Biochemist: The target is a CheW-like domain-containing protein from Campylobacterales.

Target sequence: MSEYFIFKLMDENYAIELAHVKEILVHSQVIITPLFTEPKWVEGVLNLRGEVIPVVDLRVRFGATKPLFDEETVIIVIRTEEQKLIGIIVDKIELIHEITGELLTQTDEMGIGIDPHYIKGLAKISSSQMSVVLDIDTVLNIEELTTI

Starting nanobody, numbered sequentially: QVQLQESGGGLVMTGGSLRLSCAVSGRTIDIASMAWFRQAPGKEREFVSGMNFDDGSTYSADSVKDRFTISRDKTKNTVYLQMNSLKPEDTAVYYCAALRFYVTNIEAAWDAGGYWGQGTQVTVSS

The predicted pose of the binder on its target:
């Protein structure tokens, strides 16, 4: 049983385990120093109280080419299993939800453009809403994504 | 699994002082930040003062920053709001709230994932 932090990417609900979440920042109130590196979804770095952390744009990670930034855009600072801090840009905060039931692991009906390896399962938020629960460590594992 | 209980509200004259308390119980080790909000009749709820527990830093709305002080008793699971030089416009229901992560002045985070108390009425008369 775990609590999940639910957020929006391009009008779809995604979730990560709340235990990964350290801090939330307003995108417009921080300075991200761009990096000229691959992959393109690595936006750059920011200085969080003396610690330089990488920032990735999950919207670009999942196929957006020109994601918009507005007053709802936030950076979720997470701690990975390897104890590294990474900022992830998302469209907006949705809610925190406790999921006591089993995640749906048969995802044939999803029809989304992301690799099933990045998905832990689906969570039912309400009678009409589902959320994609991400394996955030797998999504952000740069070595897996840069094996070209 | 976190419960918040405010106390210390009441009726006070203009220029007076009150100290609100917020007792925290349940799974308190997960709490990373706390804040006070208030809601006057017919108005939206507004931020008053907040604290991040890692470094003890505090933030207050401009309208109260010289008069109200948030503090924490490190030996108890209790957060306080010291309200001085009270004015009639401070009349509201005051709520405490807690988050399991740190924030930088984002009310949406409190709305999305905050634990909230039931509120305590503060009334400032002339």
């Amino acid at each position: 049983m775990s609590e999940y932090f639910i957020f929006k990417l391009m009008d779809e609900n995604y979730a990560i385990e709340l235990a990964h979440v350290k801090e939330i920042l307003v995108h417009s109130q921080v300075i991200i120093t761009p990096l000229f590196t691959e992959p393109k979804w690595v936006e750059g770095v920011l200085n969080l109280r003396g610690e330089v952390i990488p920032v990735v744009d999950l919207r670009v990670r999942f196929g957006a080419t020109k994601p918009l930034f507005d007053e709802e855009t936030v950076i979720i600072v997470i701690r990975t299993e390897e104890q590294k801090l990474i900022g992830i840009i998302v469209d907006k905060i949705e809610l925190i939800h406790e999921i006591t039931g089993e995640l749906l692991t048969q995802t044939d009906e999803m029809g989304i453009g992301i690799d099933p390896h990045y998905i832990k399962g689906l969570a039912k938020i309400s009678s009409s809403q589902m959320s994609v629960v991400l394996d955030i460590d797998t999504v952000l594992n740069i070595e897996e994504l840069t094996t070209i | 699994q976190v419960q918040l209980q405010e106390s210390g509200g009441g009726l006070v004259m203009t220029g007076g002082s009150l100290r609100l308390s917020c007792a925290v119980s349940g799974r308190t080790i997960d709490i990373a930040s706390m804040a006070w909000f208030r809601q006057a009749p017919g108005k939206e709820r507004e931020f008053v003062s907040g604290m991040n527990f890692d470094d003890g830093s505090t933030y207050s709305a401009d309208s109260v920053k010289d008069r109200f002080t948030i503090s924490r008793d490190k030996t108890k699971n209790t957060v306080y709001l010291q309200m001085n030089s009270l004015k009639p416009e401070d009349t509201a229901v005051y709520y405490c709230a807690a988050l399991r992560f740190y924030v930088t002045n984002i009310e949406a985070a409190w709305d999305a994932g905050g634990y909230w108390g039931q509120g305590t009425q503060v009334t400032v008369s002339s």

Structural biologist: All structures and binding effects here are computed predictions, not measurements.

Biochemist: Is the design with D54E and Y115Q a stronger or weaker binder than the starting one?

Structural biologist: Stronger, by prediction. In CDR2, D54 only grazes target R49, while the longer glutamate rests against that positive loop residue. In CDR3, Y115Q gives up a faint contact with target E3. Neither change can be credited alone, and both enter the baseline.

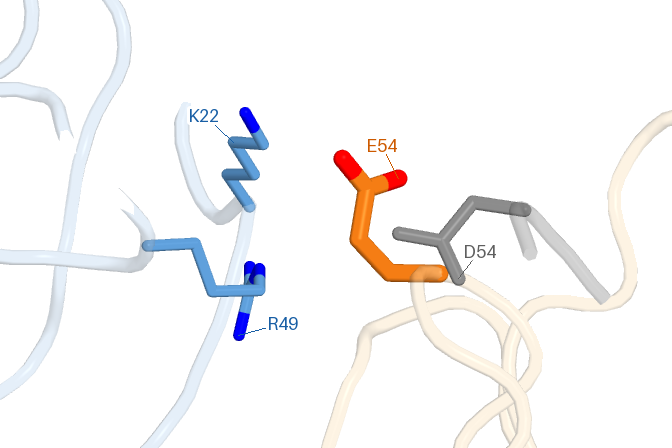
D54E beside target K22 and R49, with the old side chain gray, the new one orange and target residues blue. The close-ups each come from a single predicted structure, whose polar contacts are dashed; the text goes by what most predictions agree on, which may be fewer bonds.

Biochemist: Tell me whether I106L leaves the nanobody binding better or worse than the baseline.

Structural biologist: Better, in the model. This CDR3 isoleucine lies against target I24, L25 and V26; leucine keeps I24 and V26. Its different branching may suit that hydrophobic strand surface, though the contacts alone don't explain the gain. L106 joins the baseline.

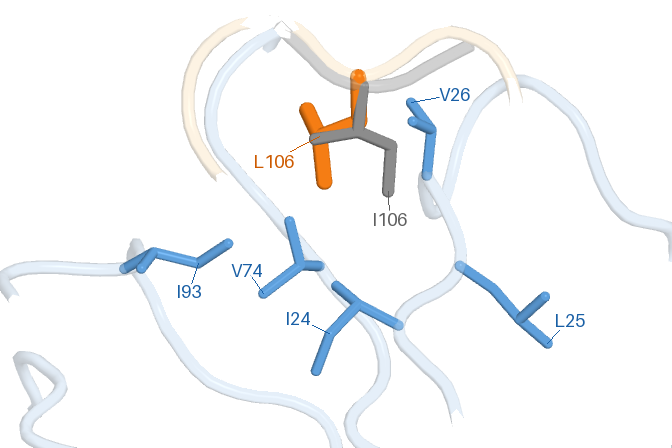
I106L with target I24, L25, V26, V74 and I93.

Biochemist: What does L106S do to affinity?

Structural biologist: It sharply reduces predicted affinity. Small, polar serine only skims target I24, V26 and I93, probably leaving the patch under leucine poorly covered. Binder E54 also loses its packing against target R49.

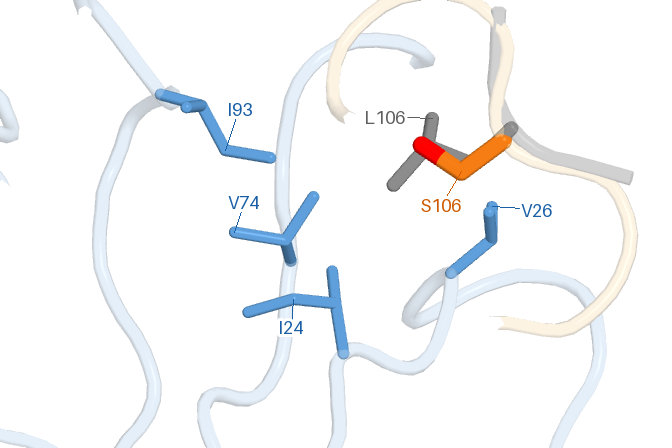
L106S with target I24, V26, V74 and I93.

Biochemist: Assess whether Y102K is likely to gain or lose affinity.

Structural biologist: Likely to lose it. Lysine keeps this CDR3 position's backbone hydrogen bonds to target K22 and I24 and its contact with E23, but loses tyrosine's packing against K22. It also brings positive charge near target R49, which binder E54 and D55 stop leaning on. Repulsion is a plausible cause.

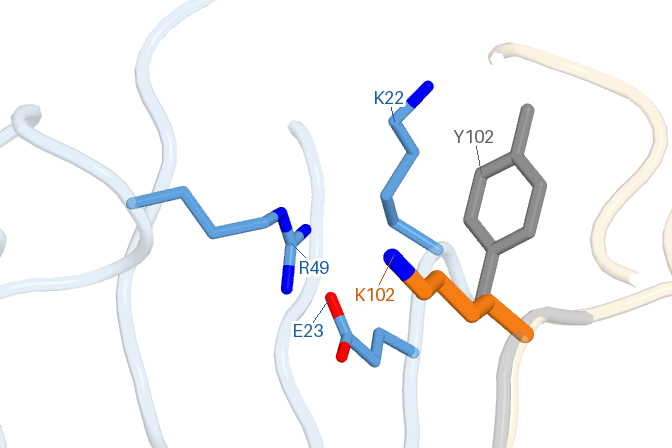
Y102K with target K22, E23 and R49.

Biochemist: Will the target be bound less tightly after Y102K with A108K?

Structural biologist: Yes, less tightly, the model predicts. K102 again sits near target R49, and binder E54 and D55 lose their hold there; E54 also loses a salt bridge to target K22. In CDR3, A108 has no stable contact, and its replacement merely brushes target I93.

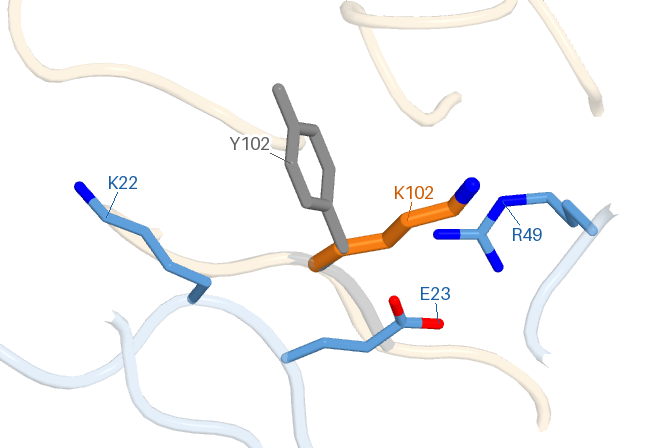
Y102K, from the paired changes, with target K22, E23 and R49.

Biochemist: Is the F101D design stronger or weaker than the baseline?

Structural biologist: Far weaker, by prediction. The ring of F101, in CDR3, nestles among target F5, L18, V21, I24 and I96. The aspartate design cannot be placed reliably, so its contacts are unknown, but burying a charge in that hydrophobic pocket should be costly.

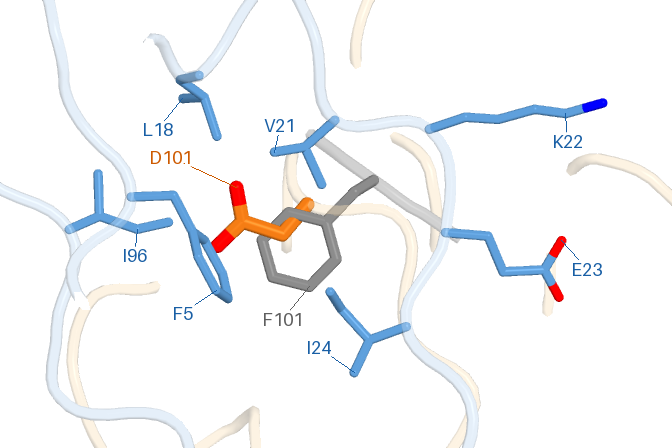
F101D laid onto the earlier design's pose, with target F5, L18, V21, K22, E23, I24 and I96.

Biochemist: Tell me whether D111K makes binding better or worse.

Structural biologist: Much worse, as computed. Neither side chain at this CDR3 position holds a target contact, so the effect looks indirect. Binder A112 loses its backbone hydrogen bond to target I96, and binder E54 its packing on target R49. New contacts from binder V103 and L106 to target I24 and V74, respectively, apparently don't compensate.

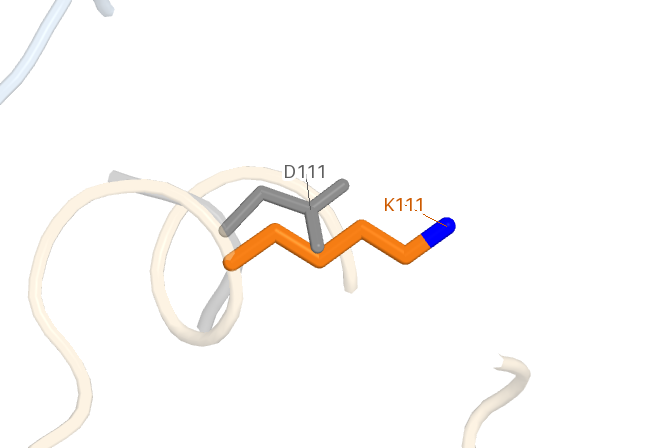
D111K, with no target residue near enough to draw.

Biochemist: What does T104Q do to affinity?

Structural biologist: It lowers the expected affinity. T104, in CDR3, grazes target Q29; glutamine adds only glancing contacts with target I24 and V26. Meanwhile binder E54 and D55 stop resting on target R49, which may account for the loss.

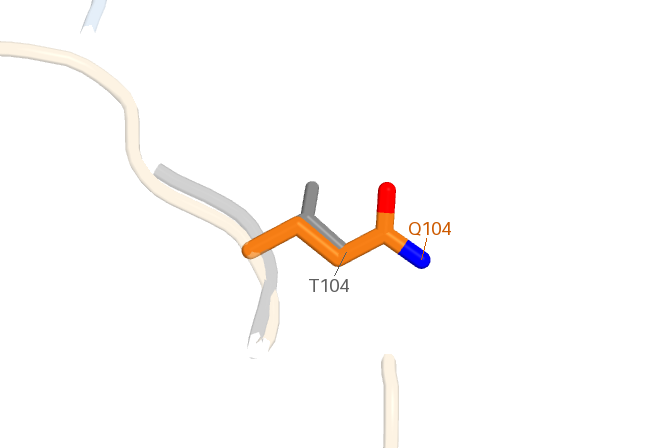
T104Q, with no target residue within drawing range.

Biochemist: Is R100Q with T104Q likely to gain or lose affinity?

Structural biologist: Likely to lose it. In CDR3, R100 forms a salt bridge with target E3; glutamine substitutes a hydrogen bond and lies against target L18. Q104 has no lasting contact, and both CDR2 contacts with target R49 go. Since T104Q is unfavorable alone, the share due to R100Q is unclear.

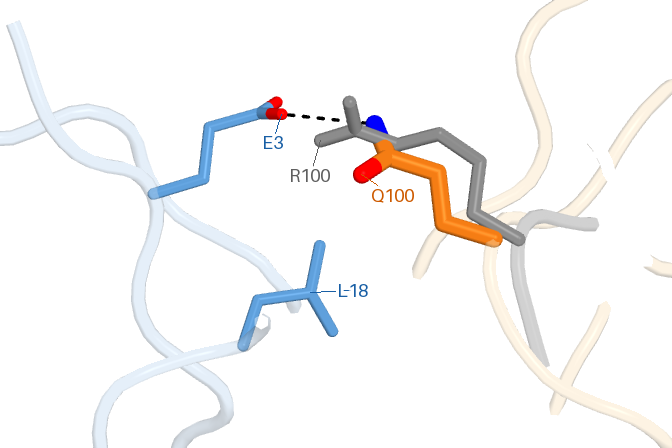
R100Q with target E3 and L18.

Biochemist: Will binding be less tight after T104Q with A108K?

Structural biologist: Yes, less tight in the prediction. Unlike alanine, K108 reaches the target, forming a salt bridge with E72 and packing against I93. But Q104 only skims target I24, and binder E54 and D55 again lose their packing on target R49. An added salt bridge doesn't guarantee a net gain.

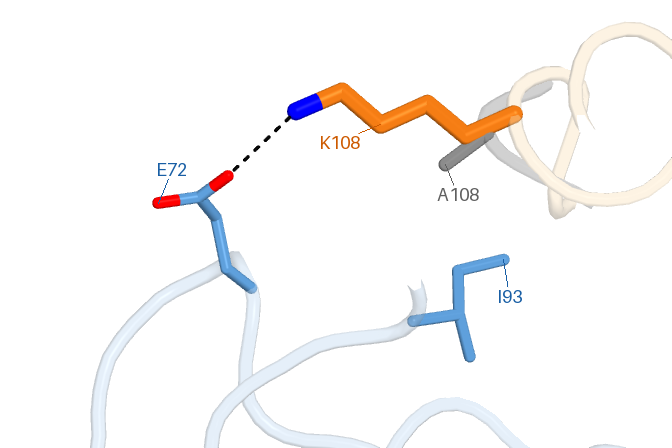
A108K with target E72 and I93.

Biochemist: Is the L106P design a stronger or weaker binder?

Structural biologist: It is predicted to be far weaker. Where leucine covers target I24 and V26, the proline design has no dependable placement. Proline restricts the backbone and lacks an amide hydrogen, so it may distort the loop.

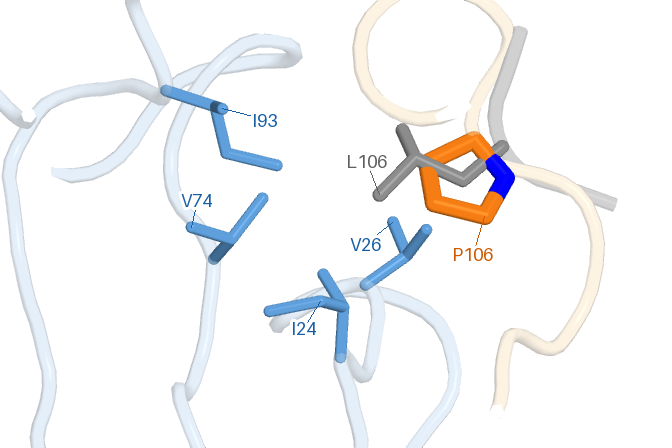
L106P with target I24, V26, V74 and I93.

Biochemist: Tell me whether Y102K with Q115Y binds better or worse than the baseline.

Structural biologist: Worse, in the model. Restored Y115 hydrogen-bonds to target E3, which Q115 doesn't engage. But K102 again puts like charge beside target R49, and the CDR2 contacts there disappear, as in the other designs carrying that lysine.

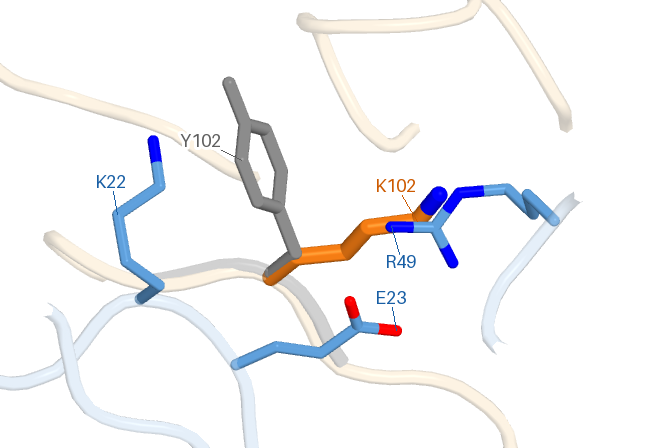
Y102K, from the design with Q115Y, beside target K22, E23 and R49.

Biochemist: What does T104W do to affinity?

Structural biologist: It greatly reduces computed affinity. Threonine's light touch on target Q29 goes, and tryptophan finds no stable partner. The loop may not accommodate such bulk, but the contacts don't explain so large a drop.

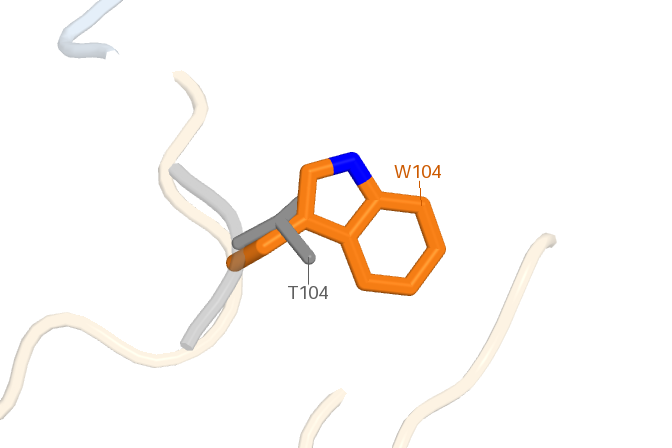
T104W, with no target residue close enough to show.

Biochemist: Assess whether D111K with Q115Y is likely to gain or lose affinity.

Structural biologist: Likely neither; predicted affinity holds. K111 still has no settled contact, Y115 hydrogen-bonds to target E3, and binder L106 adds target I93. Binder A112 also keeps the backbone bond lost with D111K alone. Tyrosine seems to offset the lysine's cost, but the baseline stays unchanged.

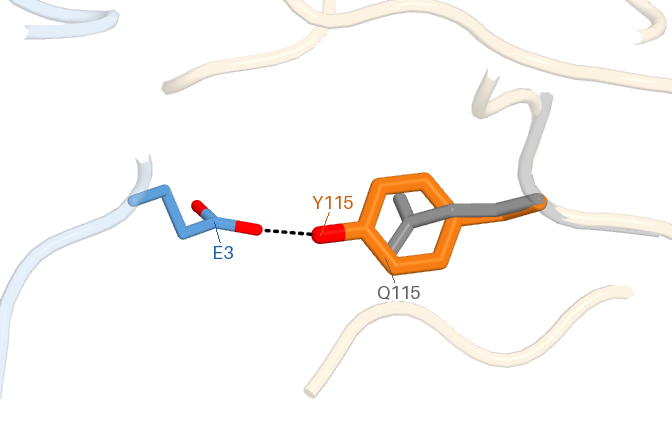
Q115Y with target E3.

Biochemist: Will the target be bound less tightly after F101S?

Structural biologist: Yes, far less tightly, by prediction. No trustworthy pose emerges once the ring leaves the target's hydrophobic pocket. Serine is uncharged yet fares badly like aspartate, suggesting that the shared problem is losing a large nonpolar side chain.

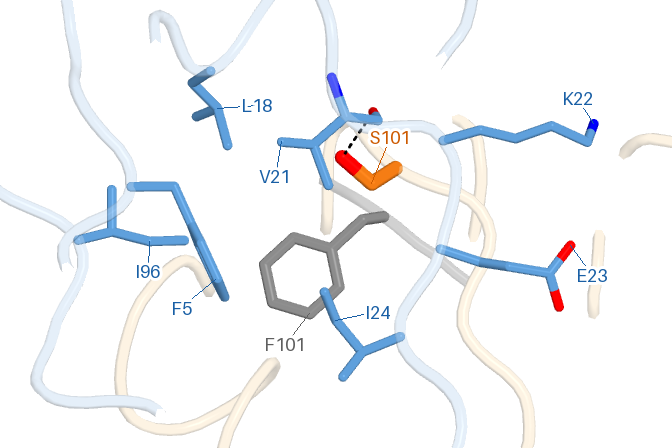
F101S with target F5, L18, V21, K22, E23, I24 and I96.

Biochemist: Is the D55Q design stronger or weaker than the baseline?

Structural biologist: Weaker, as modelled. Both side chains at this CDR2 position rest against target R49, but glutamine has no charge, and neighboring binder E54 loses its own packing there. That arginine probably favors an acidic partner.

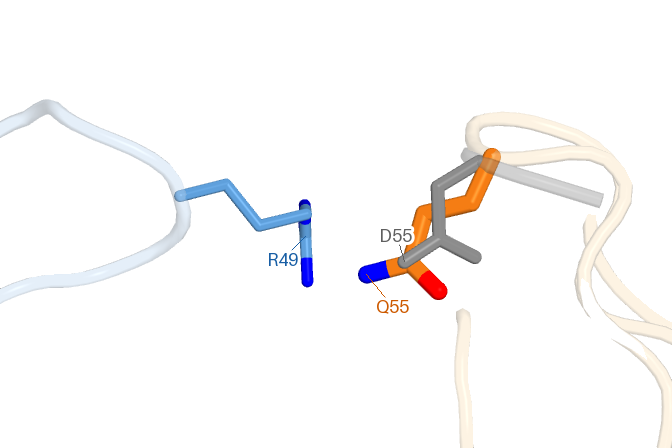
D55Q with target R49.

Biochemist: Tell me whether A109L leaves binding better or worse.

Structural biologist: Far worse, the model predicts. A109, in CDR3, just brushes target I93. Leucine presses against target I24 and I93, and binder T104 gains a hydrogen bond to target E23, yet binder A112 loses its backbone bond to target I96. The extra bulk may wedge the loop away from that strand.

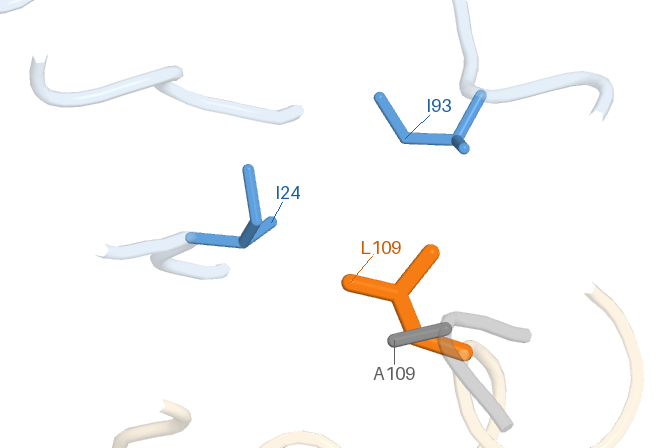
A109L with target I24 and I93.

Biochemist: Which design is best overall?

Structural biologist: The one carrying D54E, I106L and Y115Q. It is predicted to bind far better than the starting nanobody, with moderate confidence in its modelled interface.

Its sequence: QVQLQESGGGLVMTGGSLRLSCAVSGRTIDIASMAWFRQAPGKEREFVSGMNFEDGSTYSADSVKDRFTISRDKTKNTVYLQMNSLKPEDTAVYYCAALRFYVTNLEAAWDAGGQWGQGTQVTVSS

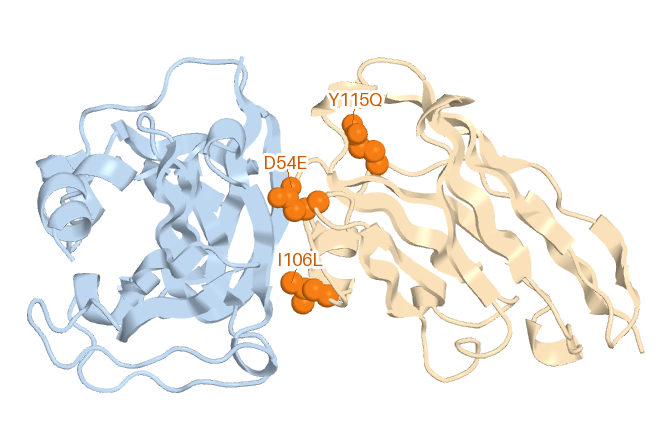
The whole final complex, with the target pale blue, the binder pale orange and side chains that differ from the start as orange spheres.

Biochemist: What does this target want from a binder?

Structural biologist: The predictions favor a hydrophobic center supplied by CDR3: phenylalanine at 101 in the pocket of target F5, L18, V21, I24 and I96, and leucine at 106 over target I24 and V26. Backbone hydrogen bonds fasten the loop to the target's strands, from binder Y102 to target K22 and I24, and from binder A112 to target I96.

Around that center, they favor complementary polar groups. Acidic binder E54 and D55 meet target R49, with E54 also pairing with target K22. Binder R100 pairs with target E3 and binder N52 hydrogen-bonds to target E23, though neither contribution is isolated.

They disfavor small polar residues at binder 101 or 106, proline at 106, lysine at 102, neutral glutamine at 55, and larger side chains at 104 or 109. Lysine at 111 is costly without Y115, despite lacking a stable target contact. Added contacts seem a poor trade when the A112 backbone bond or CDR2's hold on target R49 is lost.